Q: The target is the bacterial peptide methionine sulfoxide reductase MsrA: MTTTIVLAGGCFWCTEAAFEQLKGVSDVTSGYAGGTKESANYRRVCDGNTGHAEVIRVTYDPEQISLDTLLSVFFDAHDPTTLNRQGADQGTQYRSAIFYADDAQKEAAAAKIKELTEKRAFAQPIVTSLEPLVEFFPAEDYHQDYAQQHLDQPYIQGAAIPKVCKVRAKYAGLIQRD

The starting minibinder is: ELYMRKFKYKDYDITIELIRFRKKKYSFPVVQIKKGNEPPNYFAIKNAKSLDEKFDKAEEKVRKFLKKRGIKYNR

Backbone model:
């Protein structure tokens, strides 16, 4: 039986690539959350004034991989300390956020943030927002699997590939192998 | 494993790993080149077909990286 979590960790090309390699994850869909249906398209979201974050929806089997583990991967796969920015990508659409669908997800996210803060996992405070998931809007088809289709692009080489490799190194036992 | 090679050359730790995204038939090599505690350099290599070609192209990337820094790669 599968369930979902919606996560914003900057450019969804990067976060999608980082999560689709995990055992127990059956689907990763890039999309938008936090704004309206009318503005849920790439051109509008890039204006940075829609309320949308770039997100991924991770579909997973909780018997194979836990929400706690997915949240650990999330915080390892991006910088959660830069308000409305991820690296060179500036704007509210690149904010660090966890979009919770229920109280259990909200509590798990809050507990993970508390844990990481108490053990000083980051040099600066975690600024990740906990936002209610109202609706997830899938991004345009050409955004899906973007990193793997554009391996030669400097952005993919410089931003996405390092995150993929960091997750593989830290979570080697959780990487889906064929 | 057959999908990974790790070795040290001069002051560099070099990892060549074959990565395949879930929805793709083919793997591609990623070269990681790390000197001490410095941030690694990563290079993904596209359009290699055979296992030998993948590792050969990865080794050539290492050679070019080191040559740019005045280091001759004799492997």
């Amino acid at each position: 039986m599968t369930t979902t979590i919606v996560l914003a960790g900057g450019c969804f090309w990067c976060t999608e690539a980082a999560f689709e390699q995990l055992k127990g994850v059956s689907d990763v869909t890039s999309g938008y959350a936090g704004g309206t249906k009318e503005s849920a398209n790439y051109r509008r979201v890039c204006d940075g004034n829609t309320g949308h974050a770039e997100v991924i929806r991770v579909t997973y089997d909780p018997e194979q991989i836990s929400l706690d583990t997915l949240l650990s991967v999330f915080f390892d796969a991006h910088d959660p300390t830069t308000l409305n920015r991820q690296g060179a990508d500036q704007g509210t659409q690149y904010r660090s956020a966890i979009f919770y669908a229920d109280d259990a997800q909200k509590e798990a996210a809050a507990a993970k943030i508390k844990e990481l803060t108490e053990k000083r996992a980051f040099a600066q405070p975690i600024v990740t927002s906990l936002e209610p998931l109202v609706e997830f809007f899938p991004a345009e088809d050409y955004h899906q699997d973007y990193a793997q289709q554009h391996l030669d692009q400097p952005y993919i080489q410089g931003a996405a590939i390092p995150k993929v490799c960091k997750v593989r190194a830290k979570y080697a036992g959780l990487i889906q192998r064929d | 494993e057959l999908y990974m090679r790790k070795f040290k050359y001069k002051d560099y730790d070099i990892t060549i790993e074959l990565i395949r995204f879930r929805k793709k038939k083919y793997s591609f090599p990623v070269v990681q080149i790390k000197k001490g505690n410095e941030p690694p350099n990563y290079f993904a290599i596209k359009n290699a077909k055979s296992l030998d070609e993948k590792f050969d192209k990865a080794e050539e990337k290492v050679r070019k990286f080191l040559k740019k820094r005045g280091i001759k790669y004799n492997r």

Every structure and binding outcome discussed here is computed rather than measured.

Does I19K in the binder improve binding, or is it a liability?

A: It's predicted to be a major liability. I19, on the binder's second strand, rests against the target's R168, and with lysine there no reliable bound arrangement emerges. Placing a positive charge beside that arginine is the likely problem.

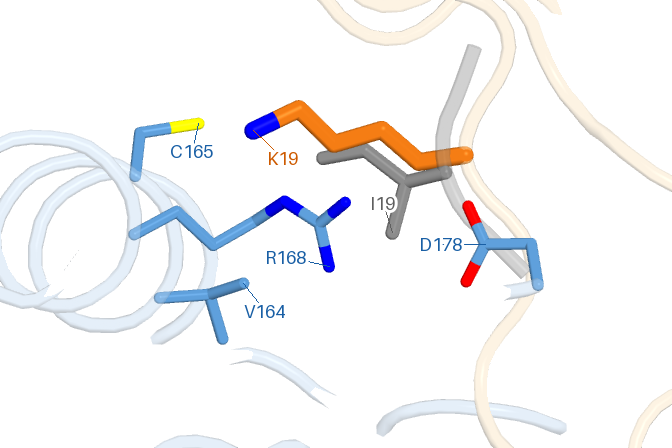
I19K near the target's V164, C165, R168 and D178, with the old side chain in gray, the new one in orange and target residues in blue. In every panel, a dashed line is a polar contact in that particular model; the text follows the consensus of the predictions, so the two can differ.

Q: Judge the Y42A mutant: does binding to the target drop?

A: Yes, predicted binding drops. Y42, on the fourth strand, covers the target's helical I161, P162 and C165, which alanine only grazes. The binder's F28 also loses I161, while its Q32 picks up C165. A methyl group seems too small to cover this nonpolar patch.

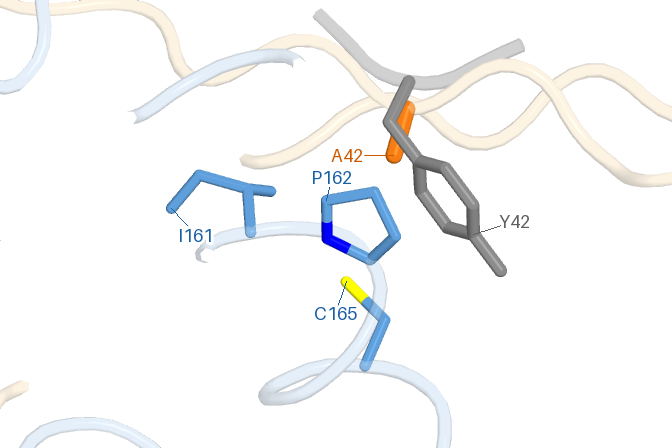
Y42A with the target's I161, P162 and C165.

Q: Assess whether A44N damages binding to the target.

A: It does; modelled binding suffers badly. A44, also on the fourth strand, lies against the target's I161 and hydrogen-bonds through its backbone to Q157. Asparagine trades both for a hydrogen bond to the backbone of the target's L151. A polar amide probably fits poorly in these greasy surroundings.

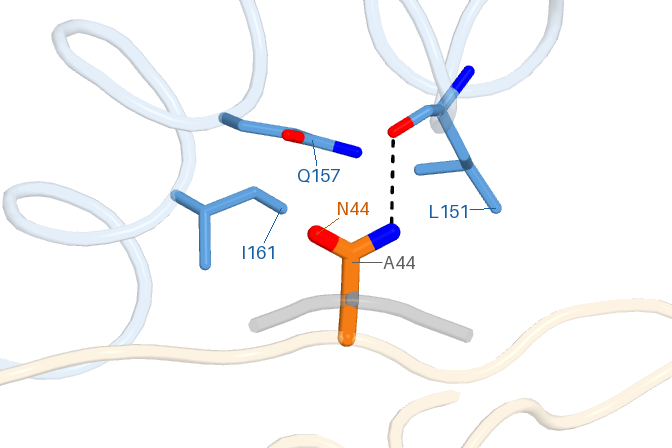
A44N with the target's L151, Q157 and I161.

Q: Classify the effect of F21Q on binding as increased, decreased, or unchanged.

A: Sharply decreased, by prediction. F21 sits in a binder loop and nestles against the target's E20, Q148 and L151. The glutamine mutant has no convincing docked structure, which suggests that burying the broad, nonpolar ring helps anchor the loop.

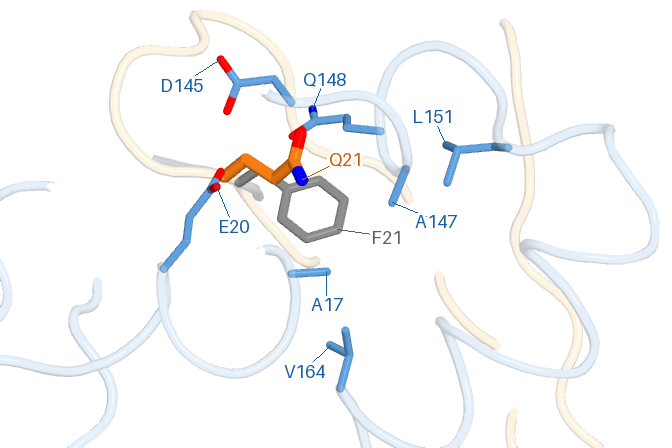
F21Q with target residues including E20, Q148, L151 and V164.

Q: Is A44I tolerated without loss of affinity?

A: Yes, with predicted affinity about unchanged. Isoleucine keeps the contact with the target's I161 and leans on Q157, though alanine's backbone hydrogen bond no longer appears. Since asparagine is similar in size, polarity looks more troublesome here than bulk. The running best keeps alanine.

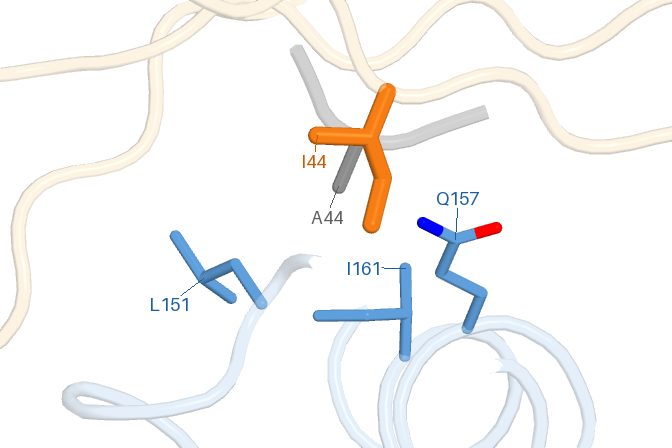
A44I with the target's L151, Q157 and I161.

Q: Could you check whether K23R gives the target a stronger partner than the running best?

A: No, an equivalent one in the predictions. The loop residue K23 forms a salt bridge with the target's D145. Arginine keeps it and adds another to D27, while the binder's R22 settles against the target's E20. Either positive side chain seems to serve, and the extra contacts bring no clear gain, so lysine stays.

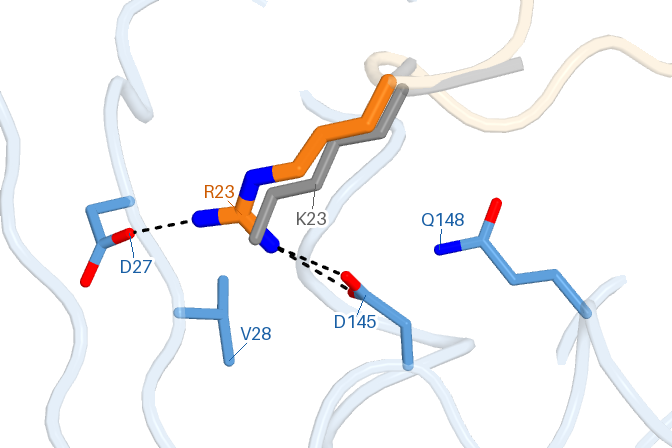
K23R with the target's D27, V28, D145 and Q148.

Q: Does E17Y help binding, or is it a liability?

A: It's a predicted liability. E17, on the second strand, lies along the target's R168 and forms a salt bridge with it. Tyrosine touches the target's C165 instead, which apparently cannot make up for the lost charge pair.

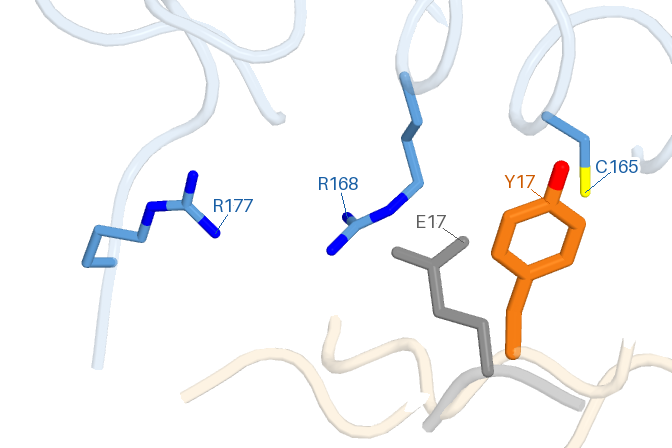
E17Y with the target's C165, R168 and R177.

Q: Judge the Y3F mutant: does binding drop?

A: No, it's expected to hold steady. Y3, in a loop near the binder's N-terminus, touches and hydrogen-bonds to the target's R177. Phenylalanine lacks the hydroxyl and makes no lasting contact, so that interaction seems to contribute little. The swap isn't carried forward.

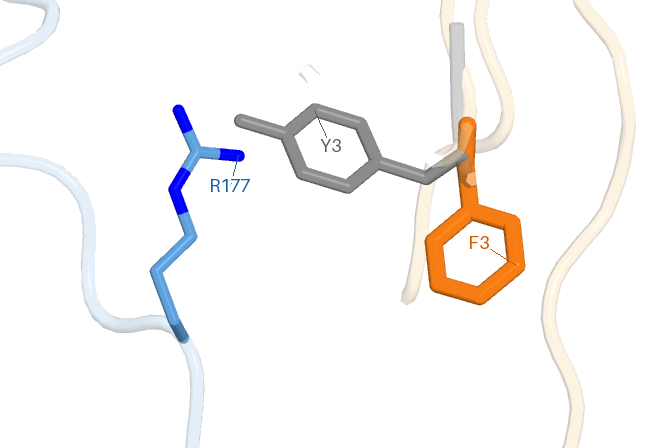
Y3F with the target's R177.

Q: Assess whether I19Q damages binding.

A: It does; computed binding suffers. Glutamine still lies against the target's R168, but the binder's F28 and V30 both lose the target's I161. New contacts, from the binder's F21 to A147 and its A44 to L151, evidently don't compensate. Together with the lysine result, this suggests that a nonpolar residue at 19 seats the sheet better.

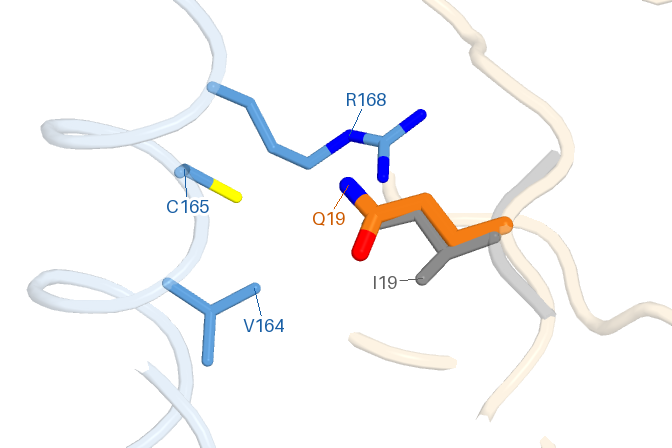
I19Q with the target's V164, C165 and R168.

Q: Classify the effect of R22Y: is binding increased, decreased, or unchanged?

A: Decreased, in the model. From its loop, the binder's R22 hydrogen-bonds to the backbone of the target's E20, L22 and V25. Tyrosine gives those up and rests on Q176. The binder's K24 also takes over the D145 salt bridge from K23, and its K46 meets the target's L151. Arginine can donate to several backbone carbonyls at once, which a single hydroxyl probably cannot replace.

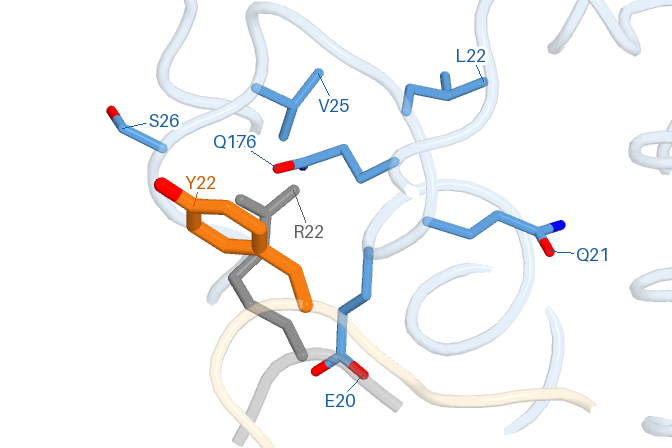
R22Y with target residues including E20, L22, V25 and Q176.

Q: Is Y42L tolerated without loss of affinity?

A: No, predicted affinity falls. Leucine keeps tyrosine's contacts with the target's P162 and C165 but misses I161. As with alanine, the patch is incompletely covered, so the ring's reach and flat face may matter as well as its nonpolar character.

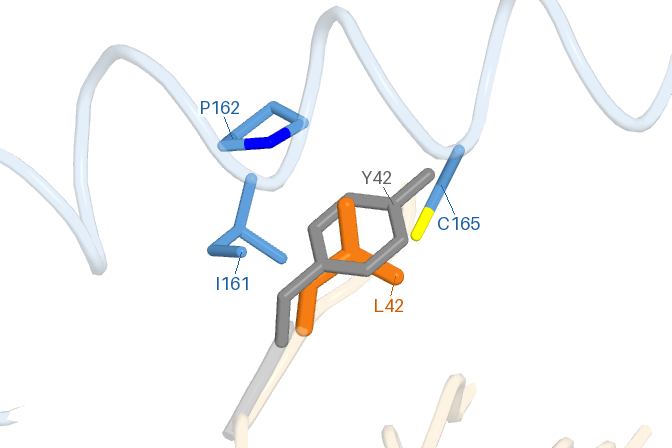
Y42L with the target's I161, P162 and C165.

Q: Could you check whether K24Q makes a stronger partner than the running best?

A: Yes, it's predicted to be stronger. Lysine and glutamine both lie against the target's Q148 from this loop position, so the contacts don't explain the gain. Removing a positive charge from a loop crowded with them may help. K24Q joins the running best.

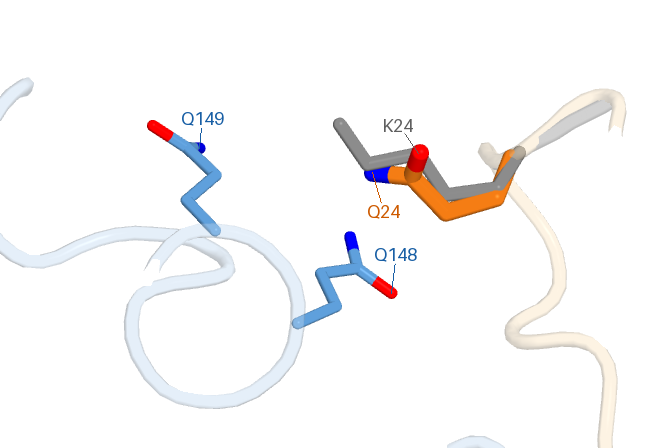
K24Q with the target's Q148 and Q149.

Q: On that background, does E17W improve binding, or is it a liability?

A: It's a liability in the predictions. Like tyrosine, tryptophan gives up the salt bridge to the target's R168 and touches C165. The binder's R22 also loses its hydrogen bond to the backbone of the target's L22, while gaining contact with E20. Both aromatic swaps point to the value of an acid facing R168.

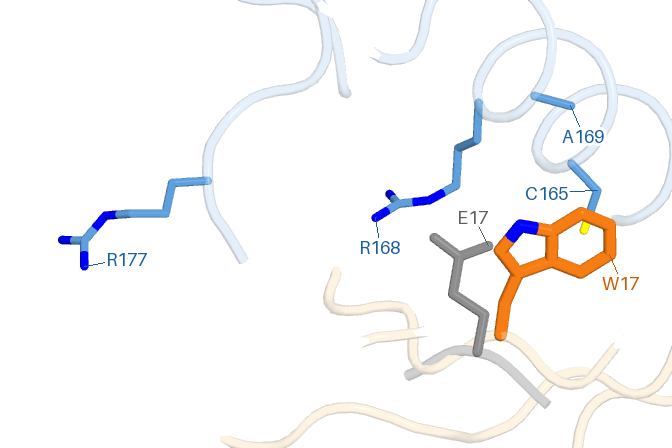
E17W with the target's C165, R168, A169 and R177.

Q: Judge the F28Q mutant: does binding drop?

A: No, predicted binding climbs. F28, on the third strand, touches the target's L151 and I161. Glutamine keeps only L151, and the binder's V30 loses I161 and C165. In exchange, the binder's F21 and A44 gain contact with L151, and its K23 makes a backbone hydrogen bond to the target's Q148. The slimmer side chain may let the binder settle closer around L151. The running best now carries F28Q along with K24Q.

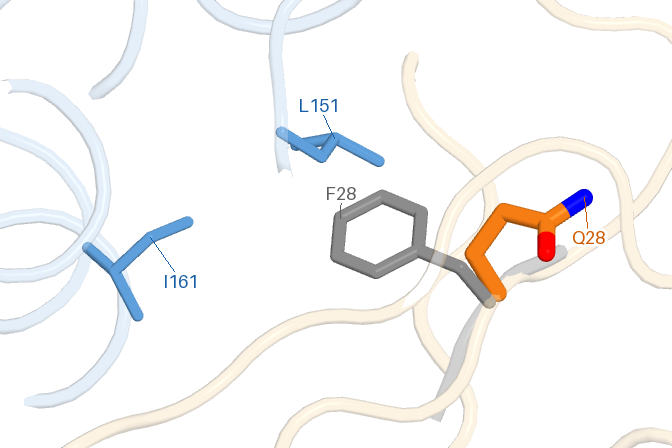
F28Q with the target's L151 and I161.

Q: Assess whether A44D damages binding.

A: It does; binding is predicted to suffer severely. A44 now sits against both L151 and I161 of the target and retains its backbone hydrogen bond to Q157. Aspartate yields no dependable model of the complex. Burying a charge between nonpolar side chains is probably costly, and the target's nearby D152 may repel it too.

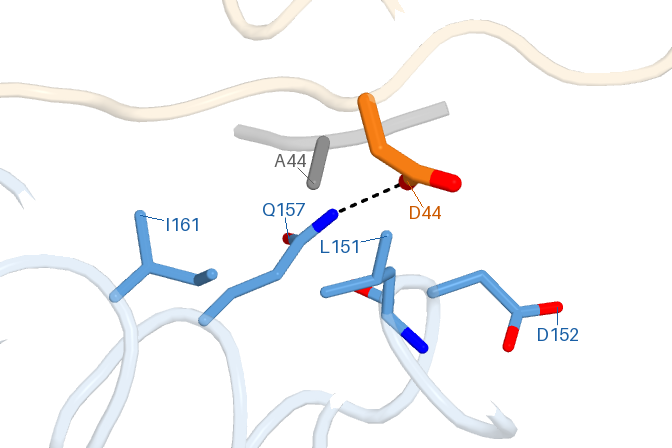
A44D with the target's L151, D152, Q157 and I161.

Q: Classify the effect of Y42R on binding: increased, decreased, or unchanged?

A: Greatly decreased, as computed. Tyrosine covers the target's I161, P162 and C165, whereas the arginine mutant has no well-defined placement on the target. Arginine has the length, but its charged tip is presumably ill suited to a nonpolar patch.

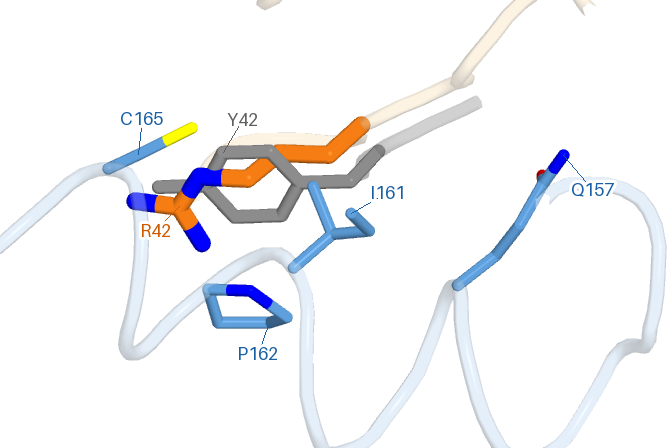
Y42R with the target's Q157, I161, P162 and C165.

Q: Is K34A tolerated without loss of affinity?

A: Yes, with expected affinity essentially unchanged. Neither lysine nor alanine at this third-strand position makes a persistent contact with the target, so there is apparently little to lose. The running best keeps lysine.

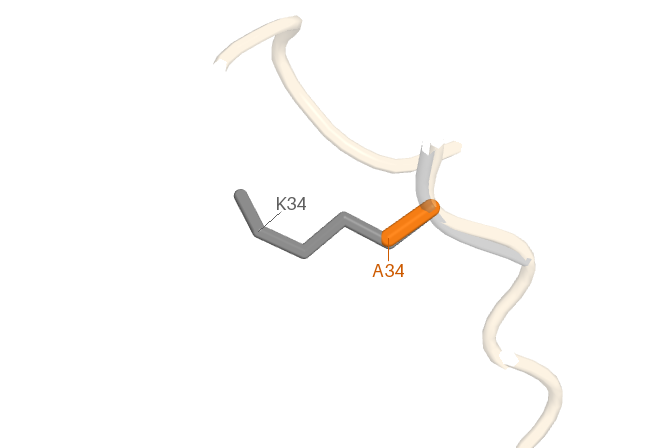
K34A, with no target residue close enough to be drawn.

Q: Could you check whether D11E gives the target a stronger partner than the running best?

A: No, the model gives an equivalent one. The swap lengthens an acidic loop side chain by one carbon, and neither version engages the target consistently. Aspartate stays.

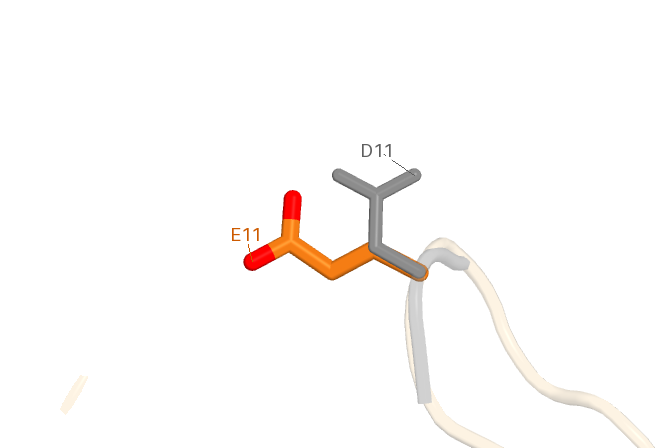
D11E, with no target residue close enough to be drawn.

Q: Which design is best overall?

A: The one carrying K24Q and F28Q. It is predicted to bind far better than the starting design, and its interface is modelled with confidence. Its sequence is: ELYMRKFKYKDYDITIELIRFRKQKYSQPVVQIKKGNEPPNYFAIKNAKSLDEKFDKAEEKVRKFLKKRGIKYNR

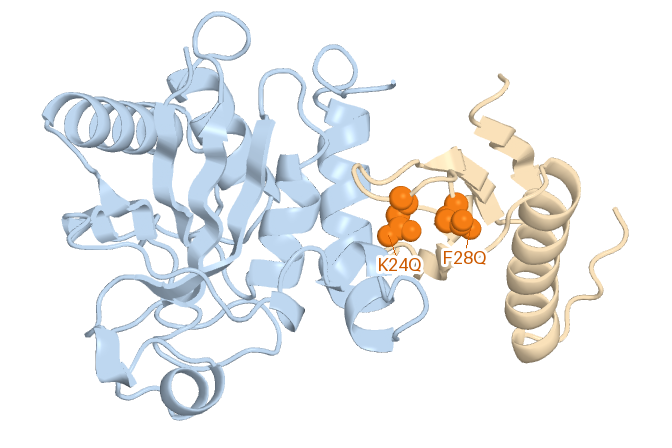
The whole final complex, with the target in pale blue, the binder in pale orange and the side chains that differ from the start as orange spheres.

Q: What does this target want from a binder?

A: The predictions favor nonpolar contacts bordered by well-placed charges. On the binder, that means aromatic rings at 21, against the target's Q148, L151 and V164, and at 42, across I161, P162 and C165. Position 44 needs a nonpolar side chain, with alanine or isoleucine serving, and isoleucine suits 19, beside the target's R168.

Around these, they favor glutamate at binder position 17 to pair with the target's R168, arginine at 22 to hold the backbone of E20, L22 and V25, and lysine or arginine at 23 for D145. The binder's R20 and K46 also form salt bridges with the target's D178 and D152, though neither position is varied here. Glutamine is preferred over lysine at binder position 24 and over phenylalanine at 28, so a larger or greasier side chain isn't always an advantage.

The swaps to avoid, by these predictions, put polar or charged side chains at binder positions 19, 21 or 44, a smaller or charged one at 42, or aromatics in place of the charges at 17 and 22. Those tried at 3, 11 and 34 make little predicted difference.